Q: How can a nanobody fit a site where aromatic rings, which favor burial, lie among charged and polar groups that need water or hydrogen-bond partners? The target is dynein axonemal assembly factor 10 (dnaaf10) from Dictyostelium discoideum.

Target: MSALGESNNKQNGKEILHNYVTKKLTSQPYSCQWIPTSCSVVTVGKKTSGGISKGDIKIHQLEFDDTSGDPKLNLVYENEFTNPFRCLSFFKQANQLQQQDNRKFITGDFNGQISEWDSDICDIPIWGVKGAHQGSISAIDAYADNLVVCGGKDGTIKVYDTRIKPNSANDNNGNNSSPISTFEQTNKSNCWSICTNDNNIIAGFENGDLNIYNLKTNSIQSTTKLNGGICSIDSNDRSNILNQFLITTNKSFISIASFNNNNNNNIEFKDYDINKEPNQTIWSGIYSPWNKKDNENIFTIAQGDGSVSMYRDDCKLIDKVLVSDLPILSLDYSKDRKGLLCCISLKKQLSILISPC

Starting nanobody: EVQLVESGGGLVQAGGSLRLFCAASGFTFSDYAMAWLRQAPGKRREWVALISSGGSTDYADSVKDRFTISRDNAKNTVSLQMNSLKPEDTAIYFCATTEYEVYPDSEYVFDYWGQGTQVTVSS

Computed backbone of the complex, before any changes:
Amino acid sequence: MSALGESNNKQNGKEILHNYVTKKLTSQPYSCQWIPTSCSVVTVGKKTSGGISKGDIKIHQLEFDDTSGDPKLNLVYENEFTNPFRCLSFFKQANQLQQQDNRKFITGDFNGQISEWDSDICDIPIWGVKGAHQGSISAIDAYADNLVVCGGKDGTIKVYDTRIKPNSANDNNGNNSSPISTFEQTNKSNCWSICTNDNNIIAGFENGDLNIYNLKTNSIQSTTKLNGGICSIDSNDRSNILNQFLITTNKSFISIASFNNNNNNNIEFKDYDINKEPNQTIWSGIYSPWNKKDNENIFTIAQGDGSVSMYRDDCKLIDKVLVSDLPILSLDYSKDRKGLLCCISLKKQLSILISPC
Amino acid sequence: EVQLVESGGGLVQAGGSLRLFCAASGFTFSDYAMAWLRQAPGKRREWVALISSGGSTDYADSVKDRFTISRDNAKNTVSLQMNSLKPEDTAIYFCATTEYEVYPDSEYVFDYWGQGTQVTVSS
Repeated sequence: MSALGESNNKQNGKEILHNYVTKKLTSQPYSCQWIPTSCSVVTVGKKTSGGISKGDIKIHQLEFDDTSGDPKLNLVYENEFTNPFRCLSFFKQANQLQQQDNRKFITGDFNGQISEWDSDICDIPIWGVKGAHQGSISAIDAYADNLVVCGGKDGTIKVYDTRIKPNSANDNNGNNSSPISTFEQTNKSNCWSICTNDNNIIAGFENGDLNIYNLKTNSIQSTTKLNGGICSIDSNDRSNILNQFLITTNKSFISIASFNNNNNNNIEFKDYDINKEPNQTIWSGIYSPWNKKDNENIFTIAQGDGSVSMYRDDCKLIDKVLVSDLPILSLDYSKDRKGLLCCISLKKQLSILISPC
Repeated sequence: EVQLVESGGGLVQAGGSLRLFCAASGFTFSDYAMAWLRQAPGKRREWVALISSGGSTDYADSVKDRFTISRDNAKNTVSLQMNSLKPEDTAIYFCATTEYEVYPDSEYVFDYWGQGTQVTVSS
């Protein structure tokens, strides 16, 4: 590529972000993430046949044809389980690009159960809690080697440590861990989104509440209310999640929150309209782990119109691609191959996207 | 086999009322959320009203205060009472369902759909 080679794939802007490969799945995925230290993606979701729904886990490996170099997604694992899965999280690290040994992930299902899985052997969960929530788990996030935070329809936020073994033999699977913390709300709004590290939890709710909890004091630190249900939350810095965080909503806007040092550590919110049409859902938004410069935070959002869009943190559009004619629900950046993203749609599709960052 | 069959559509004058019904079969009705959606000519399908398995209701802003969704778990039916109808309400109305509500809500998360019933509001 030439010294102007930024423009070889960047001319017209749209060649930077593009759909690399798409595969139709036999089930409806609801969440996807890359397996650490791999080119493989886990999808979790629901398979419905004859009015009966089961959960499934699929693992696809990104491979290339030896002759043409064309990409393909090879299904290398699948299995079915009793309860449909809603969400999944690998364990996030303070430095997201640091190579990690932990290839375990956590699922939250529609029946209030959390489960931990070894991505190398997903036949049986290695840890779990039945009845962690009453009703579905809509949000889950995991940090370091052991910290799990979940929230759902009952409006509670619960914190677990996967190193704590269940106390003996009083249920079918022996997976009765008590939460190390529980946070409740008076209004019991559905928890749609969570971002956590070992110091703070940021939780977002259907009614537009945004709550920040302090894990050291086991108490609520801050509350804010936005003019839309909070669909997803991600931070630019997992070692300090309050530094800057991205909030997506179901009302056609996003909010970028950051510390205001001039205002005695108050958090300032800046709202940006993404769509002219009202009430459009922005299902997911995440920061790129690859842009390490202090003044360059790049994020990507997945929308109900089937598009994926990249932005700078002043909300200047970098590029946009139409991936599906149905909503994109979940997306994830590879931490092992710069510029790769995975996403899934309501059209039962898994797609790999290419971007420069 | 999951089936949803809509009825009660027709022609009505502006300011009038209609009641739509959806008969459901082939699944455990009380475990499922039920919804009404509509599609006007040349427009995208839009969400109108939702009733959860537990009976909680929600409505699109354009129909709030005029439309009422209800369910009868004994008869496996969901209904939509439509009052104060406007020409803008003219559309094909669809009944839809899912056992597992996926949040945030999207008009495209439902697993099963009926064939639709036409509602026409004359001015």

A: The structures and binding changes here are all computed, and none is confirmed by measurement. Numbering is sequential along each chain, with no antibody scheme. Each mutant is compared with the parent sequence, the best design so far.

Q: Is glutamine in place of Tyr103, threonine in place of Pro104 and serine in place of Tyr112, all in the binder's CDR3 loop, a gain or a loss?

A: A predicted loss, with no reliable placement on the target. In the parent sequence, Tyr103 and Pro104 lie against target Trp192, and Pro104 also meets target Cys231, Thr281 and Trp283. Losing proline's rigidity may matter, but the edits are not separated.

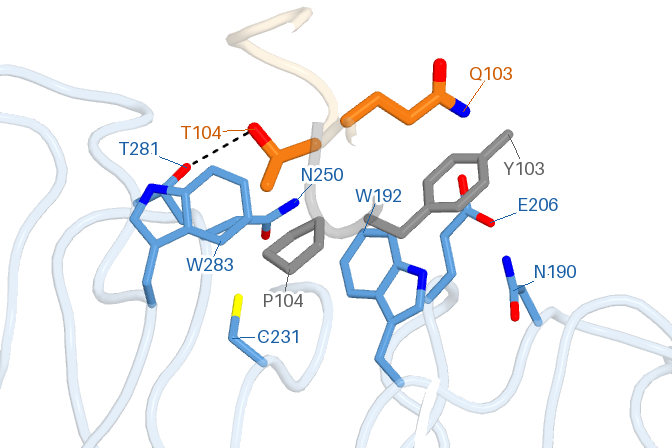
Threonine in place of Pro104 and glutamine in place of Tyr103 near target Trp192 and Trp283, with old side chains gray, new ones orange and target residues blue. Only one of the repeated predictions is pictured each time, with dashes for its possible hydrogen bonds; the text goes by what most predictions agree on, which may be fewer bonds.

Q: With threonine in place of Tyr32, leucine in place of Glu99 and lysine in place of Tyr103, does the binder gain or lose affinity?

A: It loses predicted affinity. In the parent sequence, Tyr32 in CDR1 hydrogen-bonds to the backbone of target Gly51, which threonine may be too short to reach. The mutant's own contacts are uncertain.

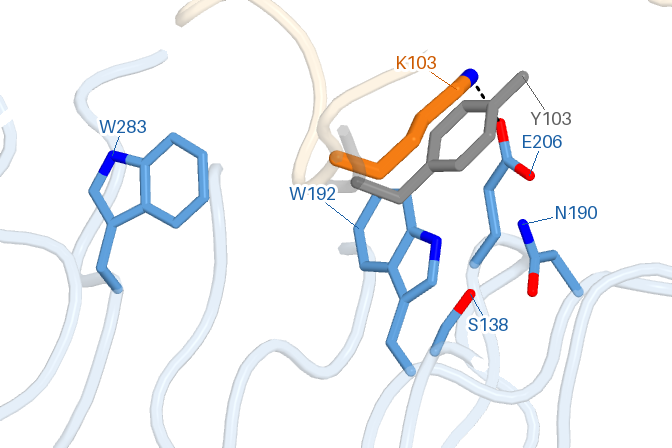
Lysine in place of Tyr103, near target Trp192 and Glu206.

Q: Does binding suffer with serine in place of Asp31, arginine in place of Thr98, phenylalanine in place of Tyr103 and glutamine in place of Glu107?

A: No, predicted binding improves greatly, and this becomes the parent sequence. Phe103 keeps the backbone hydrogen bond to target Arg86 and rests against Asn190 as well as Trp192. Binder Glu99 gains a hydrogen bond to target Ser53, which binder Tyr100 stops touching. The other new residues make no lasting contact, so no single edit earns the credit.

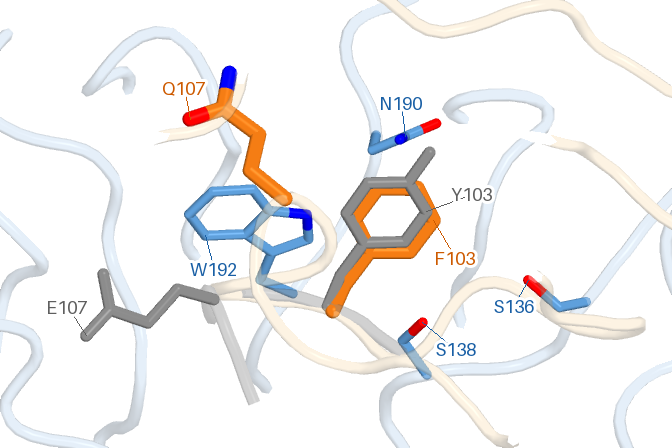
Phenylalanine in place of Tyr103 and glutamine in place of Glu107, with target Asn190 and Trp192.

Q: Does aspartate in place of Ser106 raise binding?

A: No, it lowers predicted binding. Ser106 has no stable partner, while aspartate grazes target Thr281 and Trp283, and neighboring binder Asp105 loses its hold on both. Repulsion between the adjacent carboxylates may be responsible.

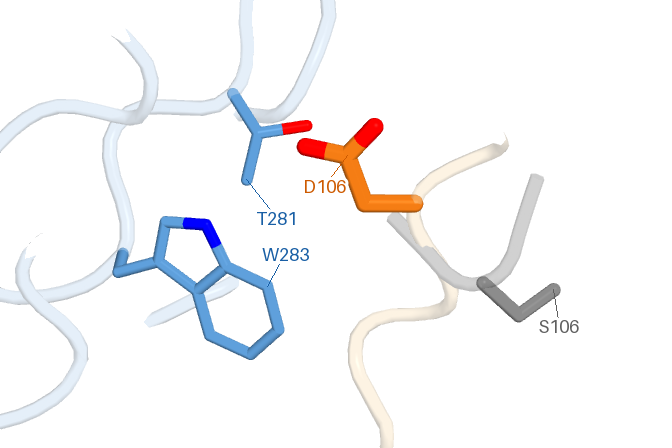
Aspartate in place of Ser106 near target Thr281 and Trp283, with the old binder overlaid on the new pose.

Q: Threonine in place of Glu99 and valine in place of Tyr100: gain, loss or wash?

A: A large predicted loss, leaving no dependable bound structure. In the parent sequence, Glu99 bonds to target Ser53, and Tyr100 lies against target Lys46, Pro84 and Phe110. Shorter, branched side chains probably cannot span those distances.

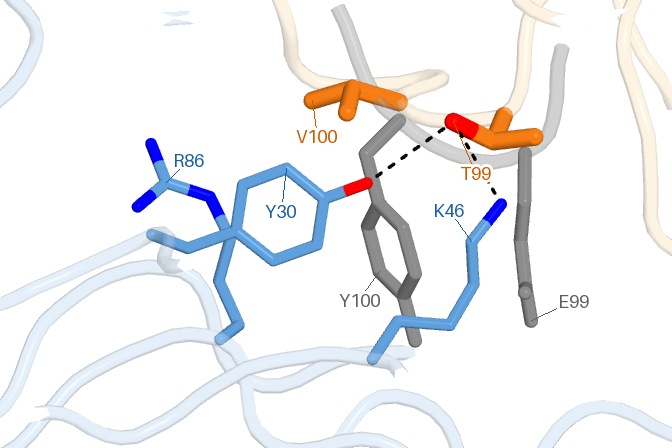
Valine in place of Tyr100 and threonine in place of Glu99, overlaid near target Tyr30, Lys46 and Arg86.

Q: How would asparagine in place of Phe27, phenylalanine in place of Val102 and isoleucine in place of Asp105 change engagement?

A: Modelled engagement weakens sharply, and the binder's position becomes uncertain. Val102 nestles among target Tyr30, Arg86, Phe110 and Trp283, where phenylalanine may be too bulky. Isoleucine also lacks a polar side chain to offer target Thr281, the hydrogen-bond partner of Asp105.

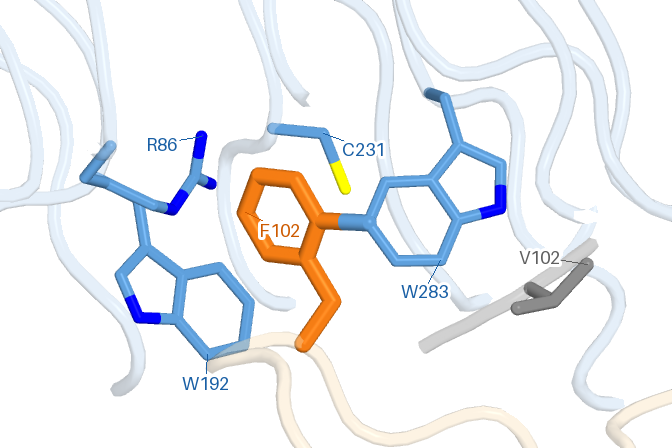
Phenylalanine in place of Val102, overlaid near target Arg86, Trp192 and Trp283.

Q: Is aspartate in place of Ser30, tyrosine in place of Phe103 and arginine in place of Gln107 a gain or a loss?

A: A predicted gain, and the edits carry forward. Arg107 hydrogen-bonds to the backbone of target Asn279, whereas glutamine has no regular partner. Tyr103 keeps phenylalanine's contacts, and Asp30 stays unengaged. Binder Tyr32 and Tyr112 gain bonds to the backbone of target Gly51, though binder Glu101 loses its salt bridge to target Lys153. Arginine's reach plausibly contributes, but its effect is not isolated.

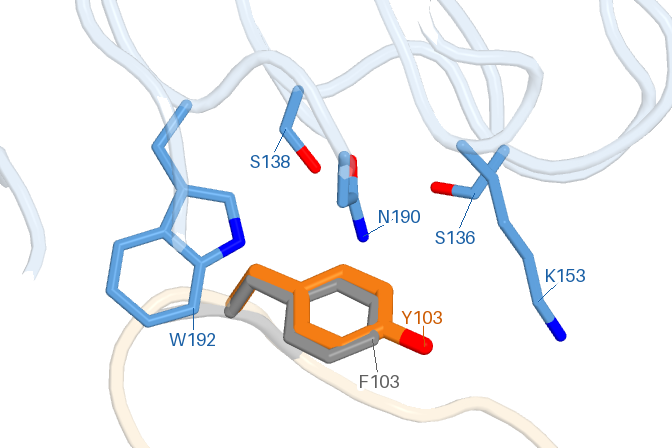
Tyrosine in place of Phe103, near target Lys153, Asn190 and Trp192.

Q: With serine in place of Asp30, tyrosine in place of Ser52 and glutamate in place of Ser53, does the binder gain or lose affinity?

A: Neither; predicted affinity is about the same, so the parent sequence stays. These CDR1 and CDR2 positions make no persistent contact before or after.

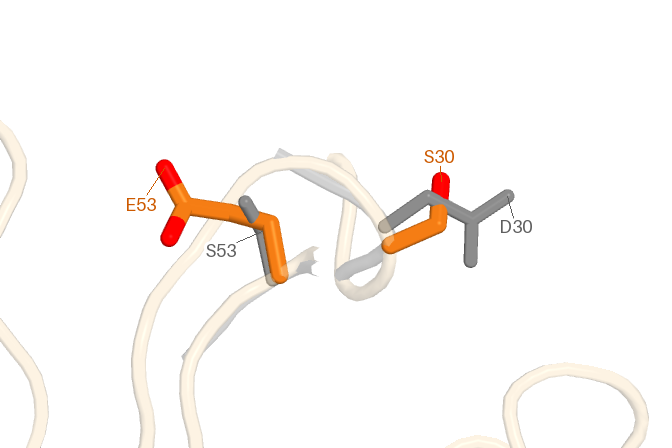
Serine in place of Asp30 and glutamate in place of binder Ser53, overlaid, with no target residue close enough to draw.

Q: Is binding damaged by serine in place of Asp30, glutamate in place of binder Ser53 and tryptophan in place of Tyr108?

A: No, computed binding holds roughly steady, and the parent sequence stands. Either ring at 108 only brushes target Leu346, so the larger one apparently buries little more.

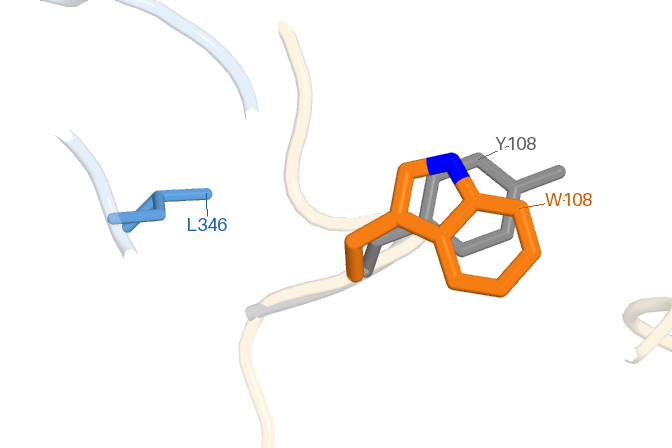
Tryptophan in place of Tyr108, near target Leu346.

Q: Does binding rise with serine in place of Asp30, glutamate in place of binder Ser53 and threonine in place of Ser106?

A: No, it is predicted to fall slightly. None of these positions holds the target before or after, and binder Glu101 regains its salt bridge to target Lys153, so the contacts don't explain the dip.

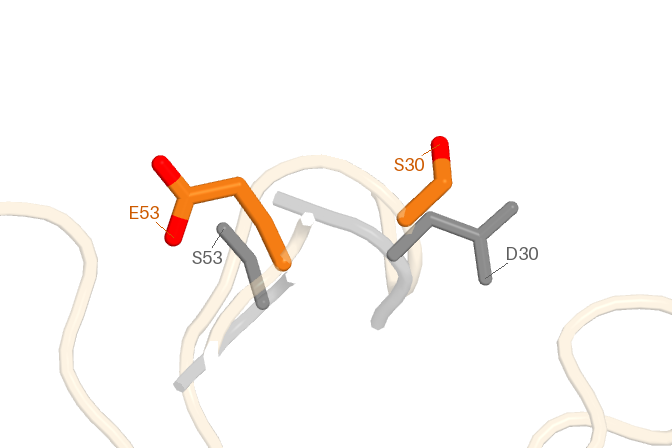
Serine in place of Asp30 and glutamate in place of binder Ser53, with no target residue in drawing range.

Q: Threonine in place of Glu99, glutamine in place of Tyr100, asparagine in place of Tyr103 and glutamine in place of Pro104: gain, loss or wash?

A: A large computed loss, without a trustworthy complex. Rings that cover target Phe110, Trp192 and Trp283 all give way to polar amides, probably sacrificing too much packing at once.

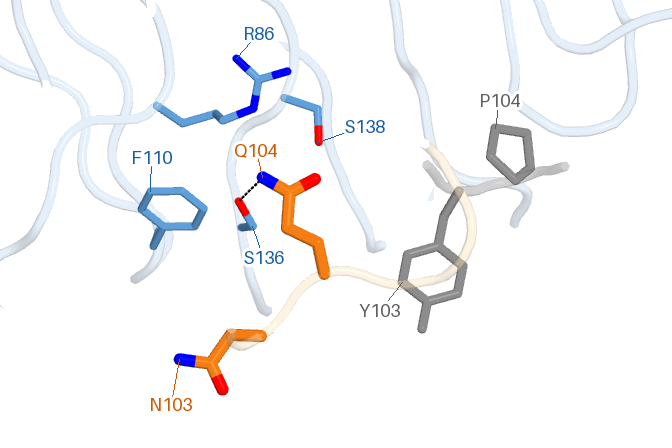
Glutamine in place of Pro104 and asparagine in place of Tyr103, overlaid near target Arg86 and Phe110.

Q: How does engagement change with serine in place of Asp30, serine in place of Ala33, glutamate in place of binder Ser53, aspartate in place of Ser56 and isoleucine in place of Val109?

A: Predicted engagement strengthens, making this the parent sequence. Val109 meets target Leu346, while isoleucine, one carbon larger, also reaches target Trp283. The other edited positions have no steady partners, so that packing is a plausible cause, though unproven.

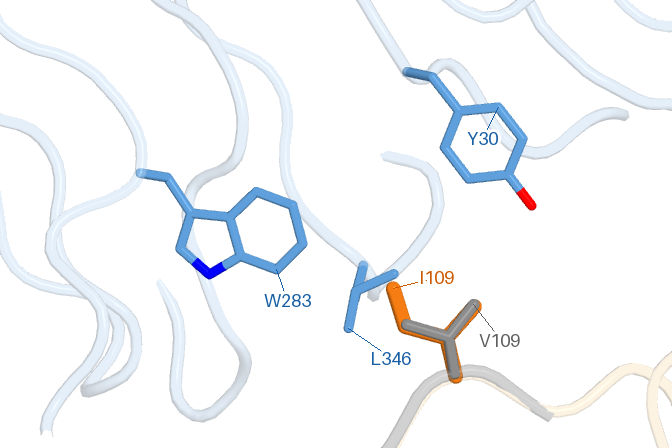
Isoleucine in place of Val109, near target Tyr30, Trp283 and Leu346.

Q: Does asparagine in place of Tyr103, alone, damage binding?

A: No, predicted binding is about level, and the parent sequence keeps tyrosine. Asparagine retains the backbone bond to target Arg86 and contact with Trp192, and adds hydrogen bonds to target Ser138 and Trp192. These may offset the lost ring, suggesting that the earlier asparagine mutant owes more of its decline to its other edits.

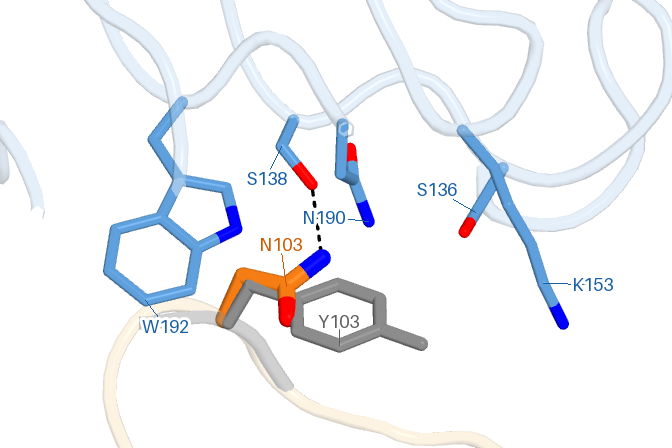
Asparagine in place of Tyr103, near target Ser138 and Trp192.

Q: Is isoleucine in place of Tyr103, phenylalanine in place of Asp105 and isoleucine in place of Tyr108 a gain or a loss?

A: A large predicted loss, with no convincing bound arrangement. In the parent sequence, Tyr103 covers target Asn190 and Trp192, Asp105 bonds to target Thr281, and Tyr108 is unengaged. Both mutants with a hydrophobic residue at 105 fare badly, hinting that aspartate matters, though both carry other edits.

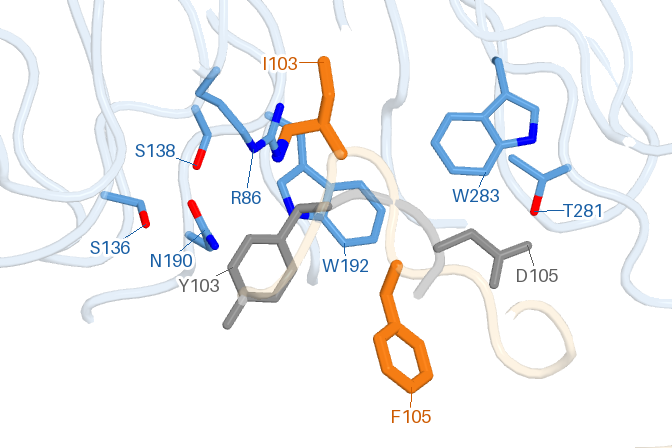
Isoleucine in place of Tyr103 and phenylalanine in place of Asp105, near target Trp192, Thr281 and Trp283.

Q: Which design is best overall?

A: The mutant that introduces Ile109: EVQLVESGGGLVQAGGSLRLFCAASGFTFSSYSMAWLRQAPGKRREWVALISEGGDTDYADSVKDRFTISRDNAKNTVSLQMNSLKPEDTAIYFCATREYEVYPDSRYIFDYWGQGTQVTVSS

It differs from the start by Ser31, Ser33, Glu53, Asp56, Arg98, Arg107 and Ile109. Its predicted binding is far better, with moderate confidence in the modelled interface.

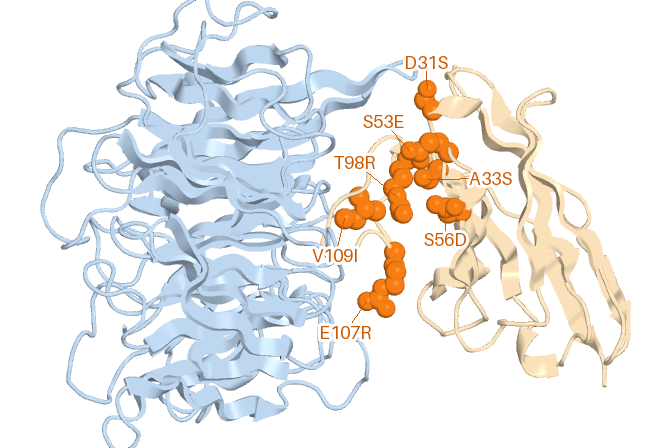
The final complex, target pale blue and binder pale orange, with side chains that differ from the start as orange spheres.

Q: What does this target want from a binder?

A: The predictions favor an interface carried by CDR3, with a ring at 100 against target Pro84 and Phe110, a compact valine at 102, and proline at 104 against target Trp192 and Trp283. Isoleucine at 109 extends that packing. Position 103 bonds through its backbone to target Arg86 and accepts tyrosine, phenylalanine or asparagine.

Around this core they favor polar links from binder to target: Glu99 to Ser53, Asp105 to Thr281, Arg107 to Asn279, Asp111 to Lys46, and Tyr32 and Tyr112 to Gly51. They disfavor aspartate at 106 and, judging only from combined edits, shorter side chains at 99 and 100, bulk at 102, loss of Pro104 and hydrophobic residues at 105.